Designing a minibinder against ribosomal protein uS19

A loop histidine, with arginines and a helical proline for company, marks this site on uS19, a small ribosomal subunit protein from Methanobrevibacter smithii.

The target sequence is: MARKIFKYKGYTLEELQDMSLEEVMELFPARQRRSLKRGFLPRQQIVLDKMRKLNKEGSKDGRPVVIRTHCRDMIVLPEMVGTTFGIYNGQNFVEVTIEPEMIGCYFGEFAPTRQKVQHGDPGMGATRSSMFVPLK

The 93-residue binder starts as: QEYSFEQLRDAFYMILLDEEDQSEENREAAEKIKASKTEDELISVIGQVMREGIMPAEELISQAVNSPLAEILEKVIKANPQYKDLYERIKNQ

Backbone model:
Amino acid sequence: MARKIFKYKGYTLEELQDMSLEEVMELFPARQRRSLKRGFLPRQQIVLDKMRKLNKEGSKDGRPVVIRTHCRDMIVLPEMVGTTFGIYNGQNFVEVTIEPEMIGCYFGEFAPTRQKVQHGDPGMGATRSSMFVPLK
Amino acid sequence: QEYSFEQLRDAFYMILLDEEDQSEENREAAEKIKASKTEDELISVIGQVMREGIMPAEELISQAVNSPLAEILEKVIKANPQYKDLYERIKNQ
């Protein structure tokens, strides 16, 4: 059975990893591209710095390292492939090892938030009761 | 690149939130960081975090040095000179 070769917009993973951020971001959807053009926030840069330090030095004892983060708005970059992140979902850090197919997505897509129970909806006393309009 | 106080504060806030073990003390300290309205308040709270051992000073310094947070960290060390030697060792790694 033949192995499926990963391509993103016609580029292999190796090609993507050799690109500058400016080149890679032009391949992303418009929202991600605009976000990346503004630059990383300090809280996002901390995550990147941890990942880059891990890639350069390896783990201290050779054990797998999980980089925990609340940055659900981080965009998956090609240099992150193979790194394991613990992405916060509102309760727990969900461990996610980055696959090539995740490039360009947000971290939060891989750690879905727990769905709220719908009773207690802010629509209580709101406008669309079939019987009353409480205020102007 | 220039960052607002709120962006730098939020990065310190997330350093505490991203700790492996989530004690009530850690969460309370993180909320004090988030509630800080001035740089002086932020420096004071971060100093308290290190002095009270809420987070190991070595770990906090390691994450903040050589990052966008470096300038605020330096001011924290100035206000807490007992950490000067530790800071210099980590900075020079």

Every structure and binding outcome here is predicted by a model, not measured.

The binder's first helix runs across target L41, P42, R43 and I46 and reaches target R68, T69 and that histidine, H70. Its fourth helix meets target K50. All mutations are in the binder, and each round is compared with the parent, the best design so far.

We begin with S to K at position 62, in helix 4, where the serine grazes target K53. The predicted grip tightens slightly, and K62 is carried forward. The lysine finds no lasting partner, so the contacts don't explain the gain.

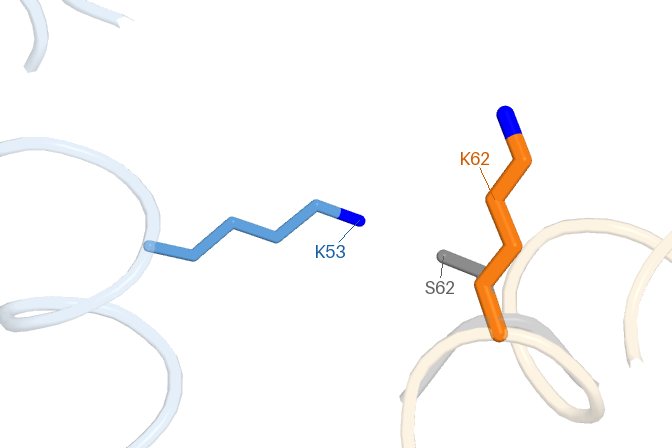
S to K at position 62 near target K53, with the old side chain gray, the new one orange and the target blue. The close-ups each come from a single predicted structure, whose polar contacts are dashed; some don't hold up in repeat predictions, and the text doesn't count them.

Next is D to E at position 18, in helix 1. The aspartate lies against target R68 and T69, hydrogen bonding to R68 through its backbone and to both the side chain and backbone of target H70. The modelled interface becomes far weaker. No reliable pose emerges, suggesting that this network cannot accommodate an extra methylene.

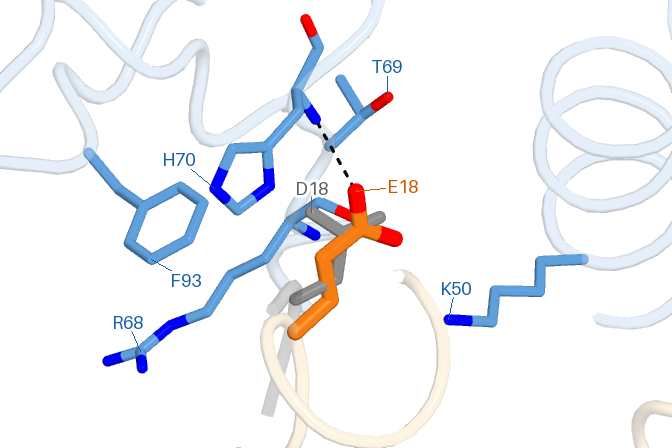
D to E at position 18, with target R68, T69 and H70.

Round three pairs S to E at position 44, in helix 3 without a steady contact, with Q to M at position 63, where the helix 4 glutamine hydrogen bonds to target K50. This seems to hurt predicted binding. Methionine still touches the lysine but loses the hydrogen bond, a plausible cause, though neither mutation is tested alone.

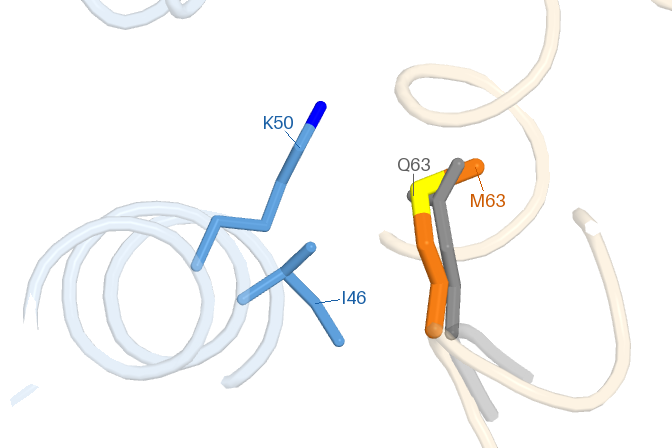
Q to M at position 63, with target I46 and K50.

Then come L to Q at position 17 and P to M at position 68. The helix 1 leucine rests on target H70, the loop proline on target P42 and Q45. The computed verdict is severe impairment. With no dependable pose, this round cannot apportion the blame.

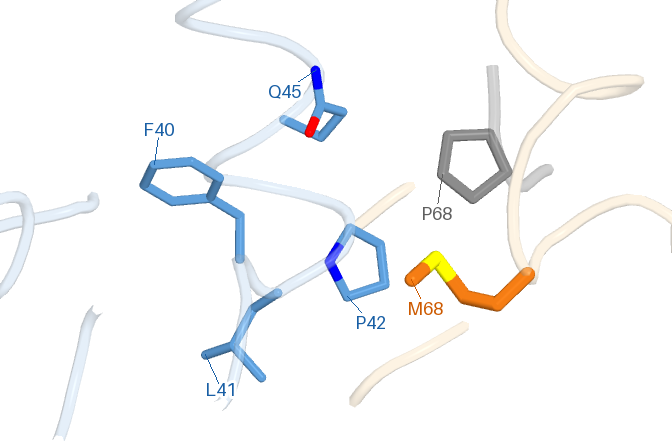
P to M at position 68, with target P42 and Q45.

Round five makes I to W at position 15, where helix 1 leans on target I46. The predicted grip loosens. Tryptophan only skims that residue, and binder Q63 loses target K50, so the bulky ring probably disturbs the neighboring fit.

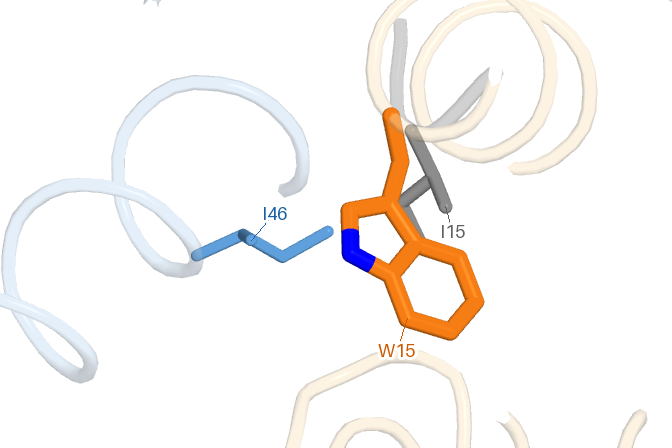
I to W at position 15, beside target I46.

Now L to Q at position 17 comes alone, replacing the leucine against target H70. The modelled interface becomes far weaker. Glutamine hardly reaches target H70 or F93, and binder D18 loses its backbone bond to target R68. The histidine ring seems to prefer a nonpolar neighbor here, and this mutation could suffice to explain round four.

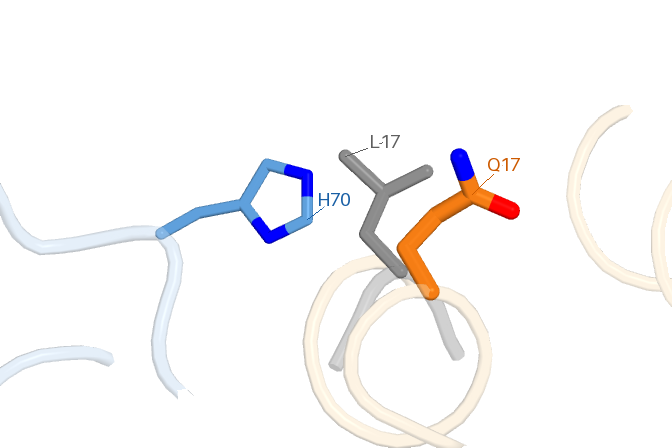
L to Q at position 17, beside target H70.

Round seven tries Q to Y at position 7, where helix 1 lies over target L41 and P42. It seems to hurt predicted binding badly. No trustworthy pose results; the ring may be too large for this spot, but that is a guess.

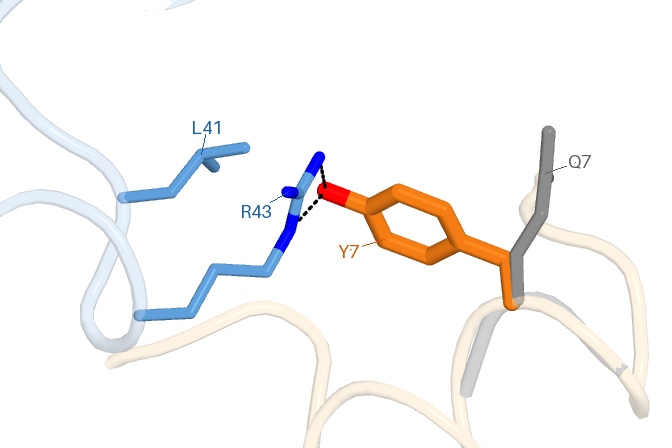
Q to Y at position 7 near target L41 and R43, with the old binder laid onto the new pose.

Two loop mutations follow, E to D at position 20 and S to K at position 67. The glutamate rests against target R68, while the serine brushes target I46 and D49. The computed verdict is a large impairment. Binder K67 forms a salt bridge with target D49, but binder D20 leaves target R68, and the pose shifts, taking binder Q7 and L8 off target P42. One new charge pair apparently cannot repay those losses, whichever mutation causes them.

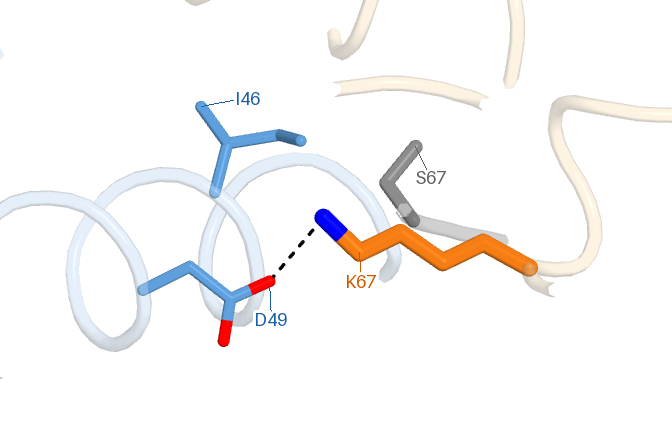
S to K at position 67, with target I46 and D49.

Round nine is E to S at position 19, a loop residue in glancing contact with target R68 and F93. The predicted grip tightens greatly, and S19 joins the parent. Serine merely grazes the arginine, so the contacts offer little explanation. Perhaps it lets the loop settle better beside binder D18.

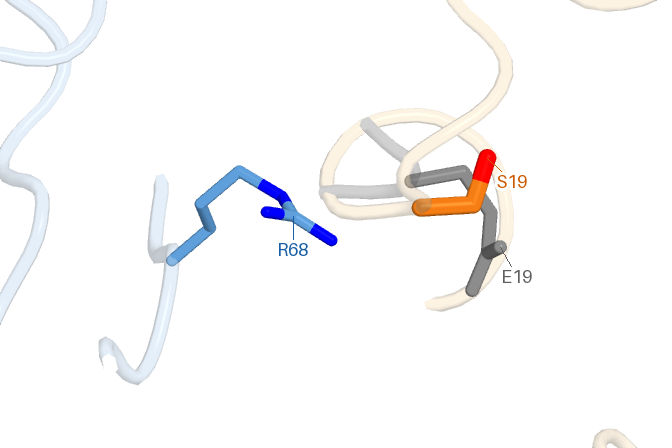
E to S at position 19, near target R68.

Further along that loop comes Q to L at position 22, where glutamine just reaches target F93. The modelled interface becomes much weaker. Leucine engages the ring no better, binder E20 trades its packing against target R68 for a backbone hydrogen bond, and binder K62 sits near the like-charged target K60. These indirect changes may contribute.

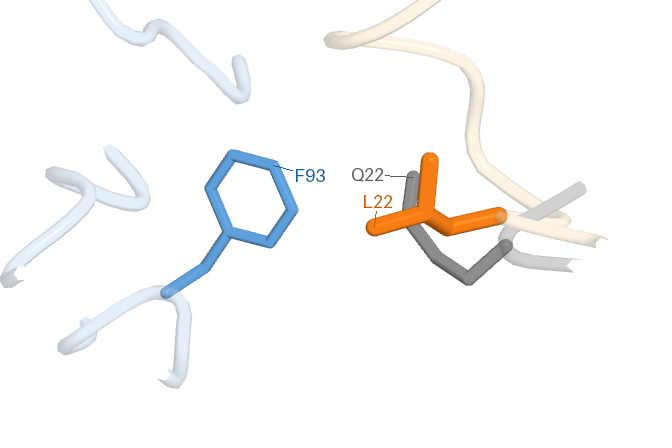
Q to L at position 22, near target F93.

Round eleven combines M to H at position 14, where helix 1 contacts target R43 and H70, with E to Q at position 28, in helix 2 with no steady partner. This seems to help predicted binding, and both are kept. Histidine holds the same two neighbors, while binder I15 slips off target I46. A flat polar ring may suit the arginine and histidine, but this round cannot separate the mutations.

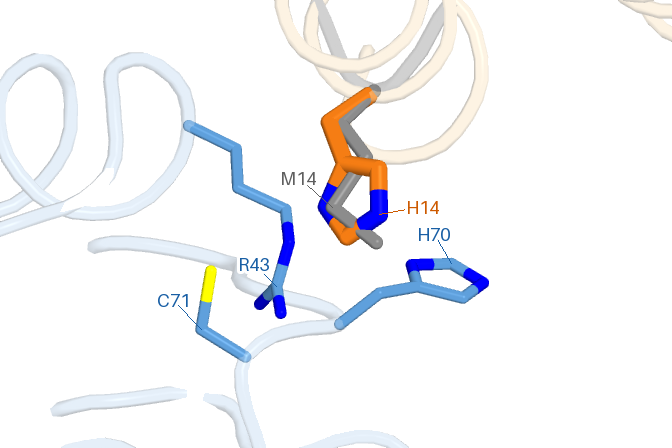
M to H at position 14, with target R43, H70 and C71.

Next, D to T at position 18 replaces the aspartate bonded to target R68 and H70. The computed verdict is severe impairment. Threonine still touches target R68 and T69 but makes none of the aspartate's hydrogen bonds. Binder H14 picks up bonds to target T69 and H70, apparently too little to compensate. With glutamate also failing, both reach and chemistry seem to matter.

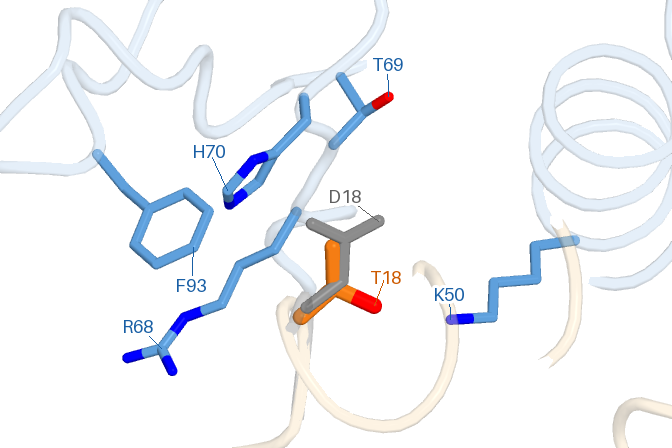
D to T at position 18, with target R68, T69 and H70.

Round thirteen makes Q to D at position 7, shortening the side chain over target L41 and P42. The predicted grip stays about as it was, and the parent stands. Aspartate keeps only the proline contact, so touching the leucine looks dispensable.

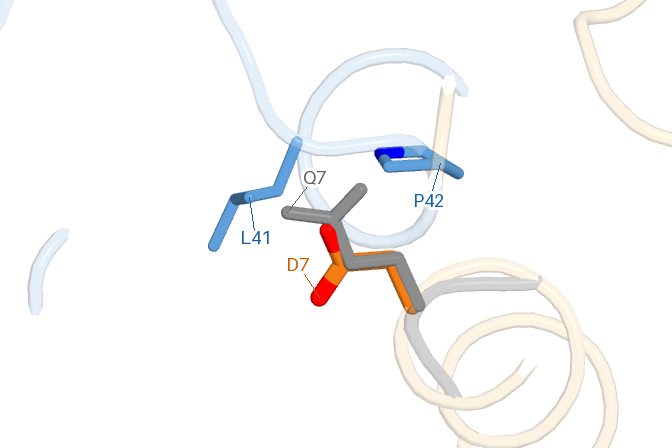
Q to D at position 7, with target L41 and P42.

Then H to Y at position 14, against target R43 and H70, comes with P to T at position 68, against target P42 and Q45. The modelled interface is neither clearly stronger nor weaker, and neither mutation is kept. Tyrosine retains the histidine's partners, while threonine only skims target P42. Both may be tolerated, or their effects may cancel.

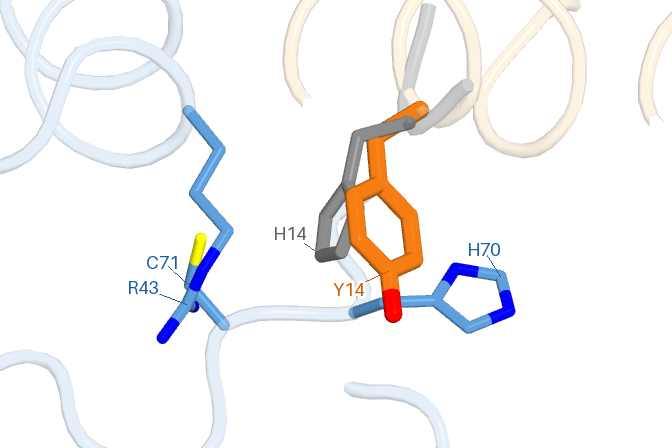
H to Y at position 14, with target R43, H70 and C71.

Round fifteen repeats Q to D at position 7, over target L41 and P42, adding H to M at position 14, against target R43 and H70. This seems to hurt predicted binding. Aspartate again holds just the proline and methionine keeps both partners, but target R68 loses its bond to the backbone of binder D18 and its contact with binder E20. Since D7 alone is neutral, the likely cause is removing H14, which also points to histidine as the useful half of round eleven.

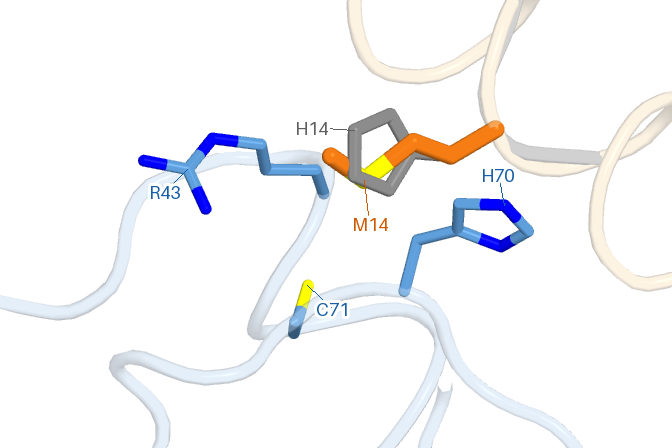
H to M at position 14, with target R43, H70 and C71.

Now A to G at position 11 removes a helix 1 methyl group that sits against target P42 and R43. The computed verdict is essentially no change, so alanine stays. Glycine makes only faint contacts, but binder Y3, I15 and Q22 settle onto target L41, I46 and F93 respectively, perhaps making up the difference.

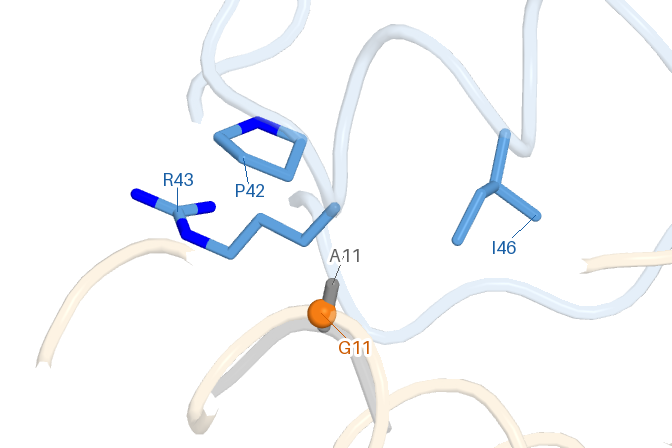
A to G at position 11, with target P42, R43 and I46.

Round seventeen is S to Y at position 67, the loop serine that brushes target I46 and D49. The predicted grip is much the same, and the parent is retained. Tyrosine only grazes target Q45 and D49, suggesting an edge position with room to spare.

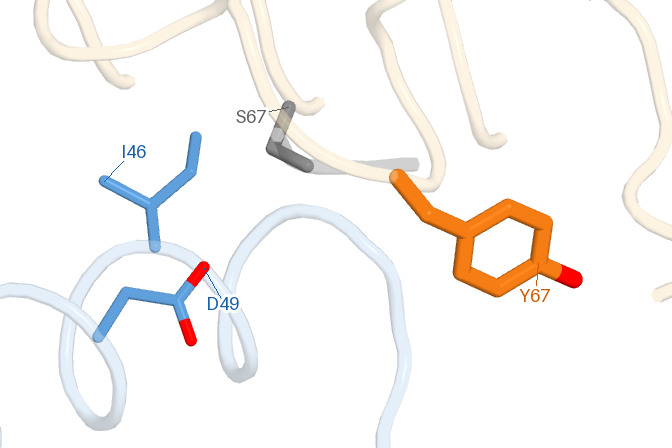
S to Y at position 67, with target I46 and D49.

With Q to E at position 22, a charge replaces the amide that skims target F93. The modelled interface becomes neither stronger nor weaker to speak of, and glutamine stays. Glutamate forms a salt bridge with target R68, but binder D18 loses its backbone bond to that arginine, possibly an even trade.

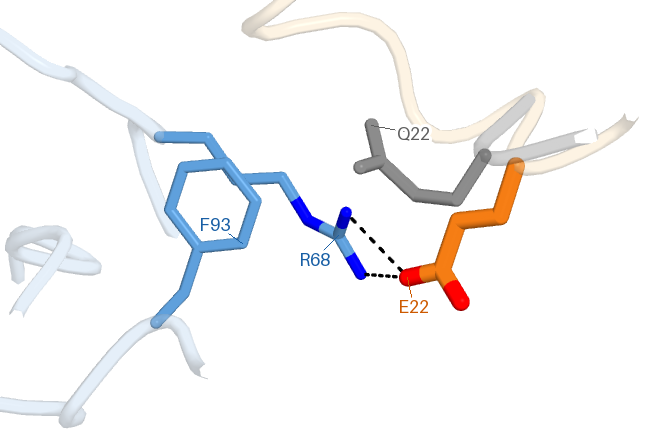
Q to E at position 22, with target R68 and F93.

The best design is therefore the parent from round eleven, carrying H14, S19, Q28 and K62. It is predicted to bind far better than the start, through a confidently modelled interface that now includes a salt bridge from binder D10 to target R43.

Its sequence is: QEYSFEQLRDAFYHILLDSEDQSEENRQAAEKIKASKTEDELISVIGQVMREGIMPAEELIKQAVNSPLAEILEKVIKANPQYKDLYERIKNQ

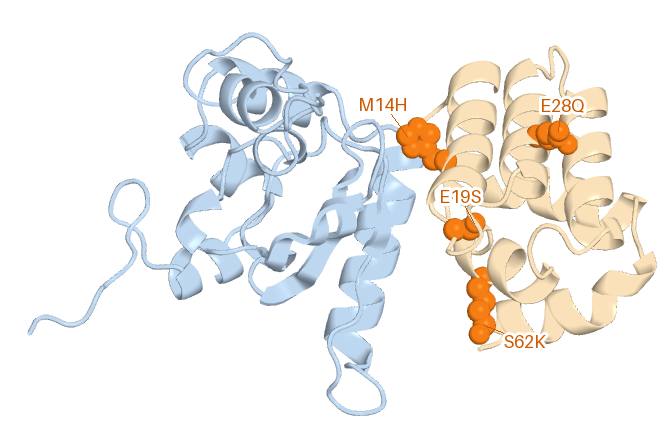
The whole final complex, target pale blue and binder pale orange, with side chains that differ from the start as orange spheres.

The predictions favor, above all, a close fit around target R68, T69 and H70. On the binder, that means aspartate at 18 for its hydrogen bonds, nonpolar leucine at 17, histidine over methionine at 14, and small, neutral serine over glutamate at 19. They also favor keeping binder Y3, Q7, L8 and A11 around target P42, although aspartate at 7 or glycine at 11 is tolerated. Binder E20 against target R68 and a hydrogen-bonding Q63 against target K50 look worth preserving, though that evidence comes from paired mutations.

They disfavor lengthening or replacing the binder's D18, and putting tyrosine at 7, tryptophan at 15, glutamine at 17 or leucine at 22. Nor is a new salt bridge enough in itself: where one comes at the expense of existing contacts, predicted binding does not improve.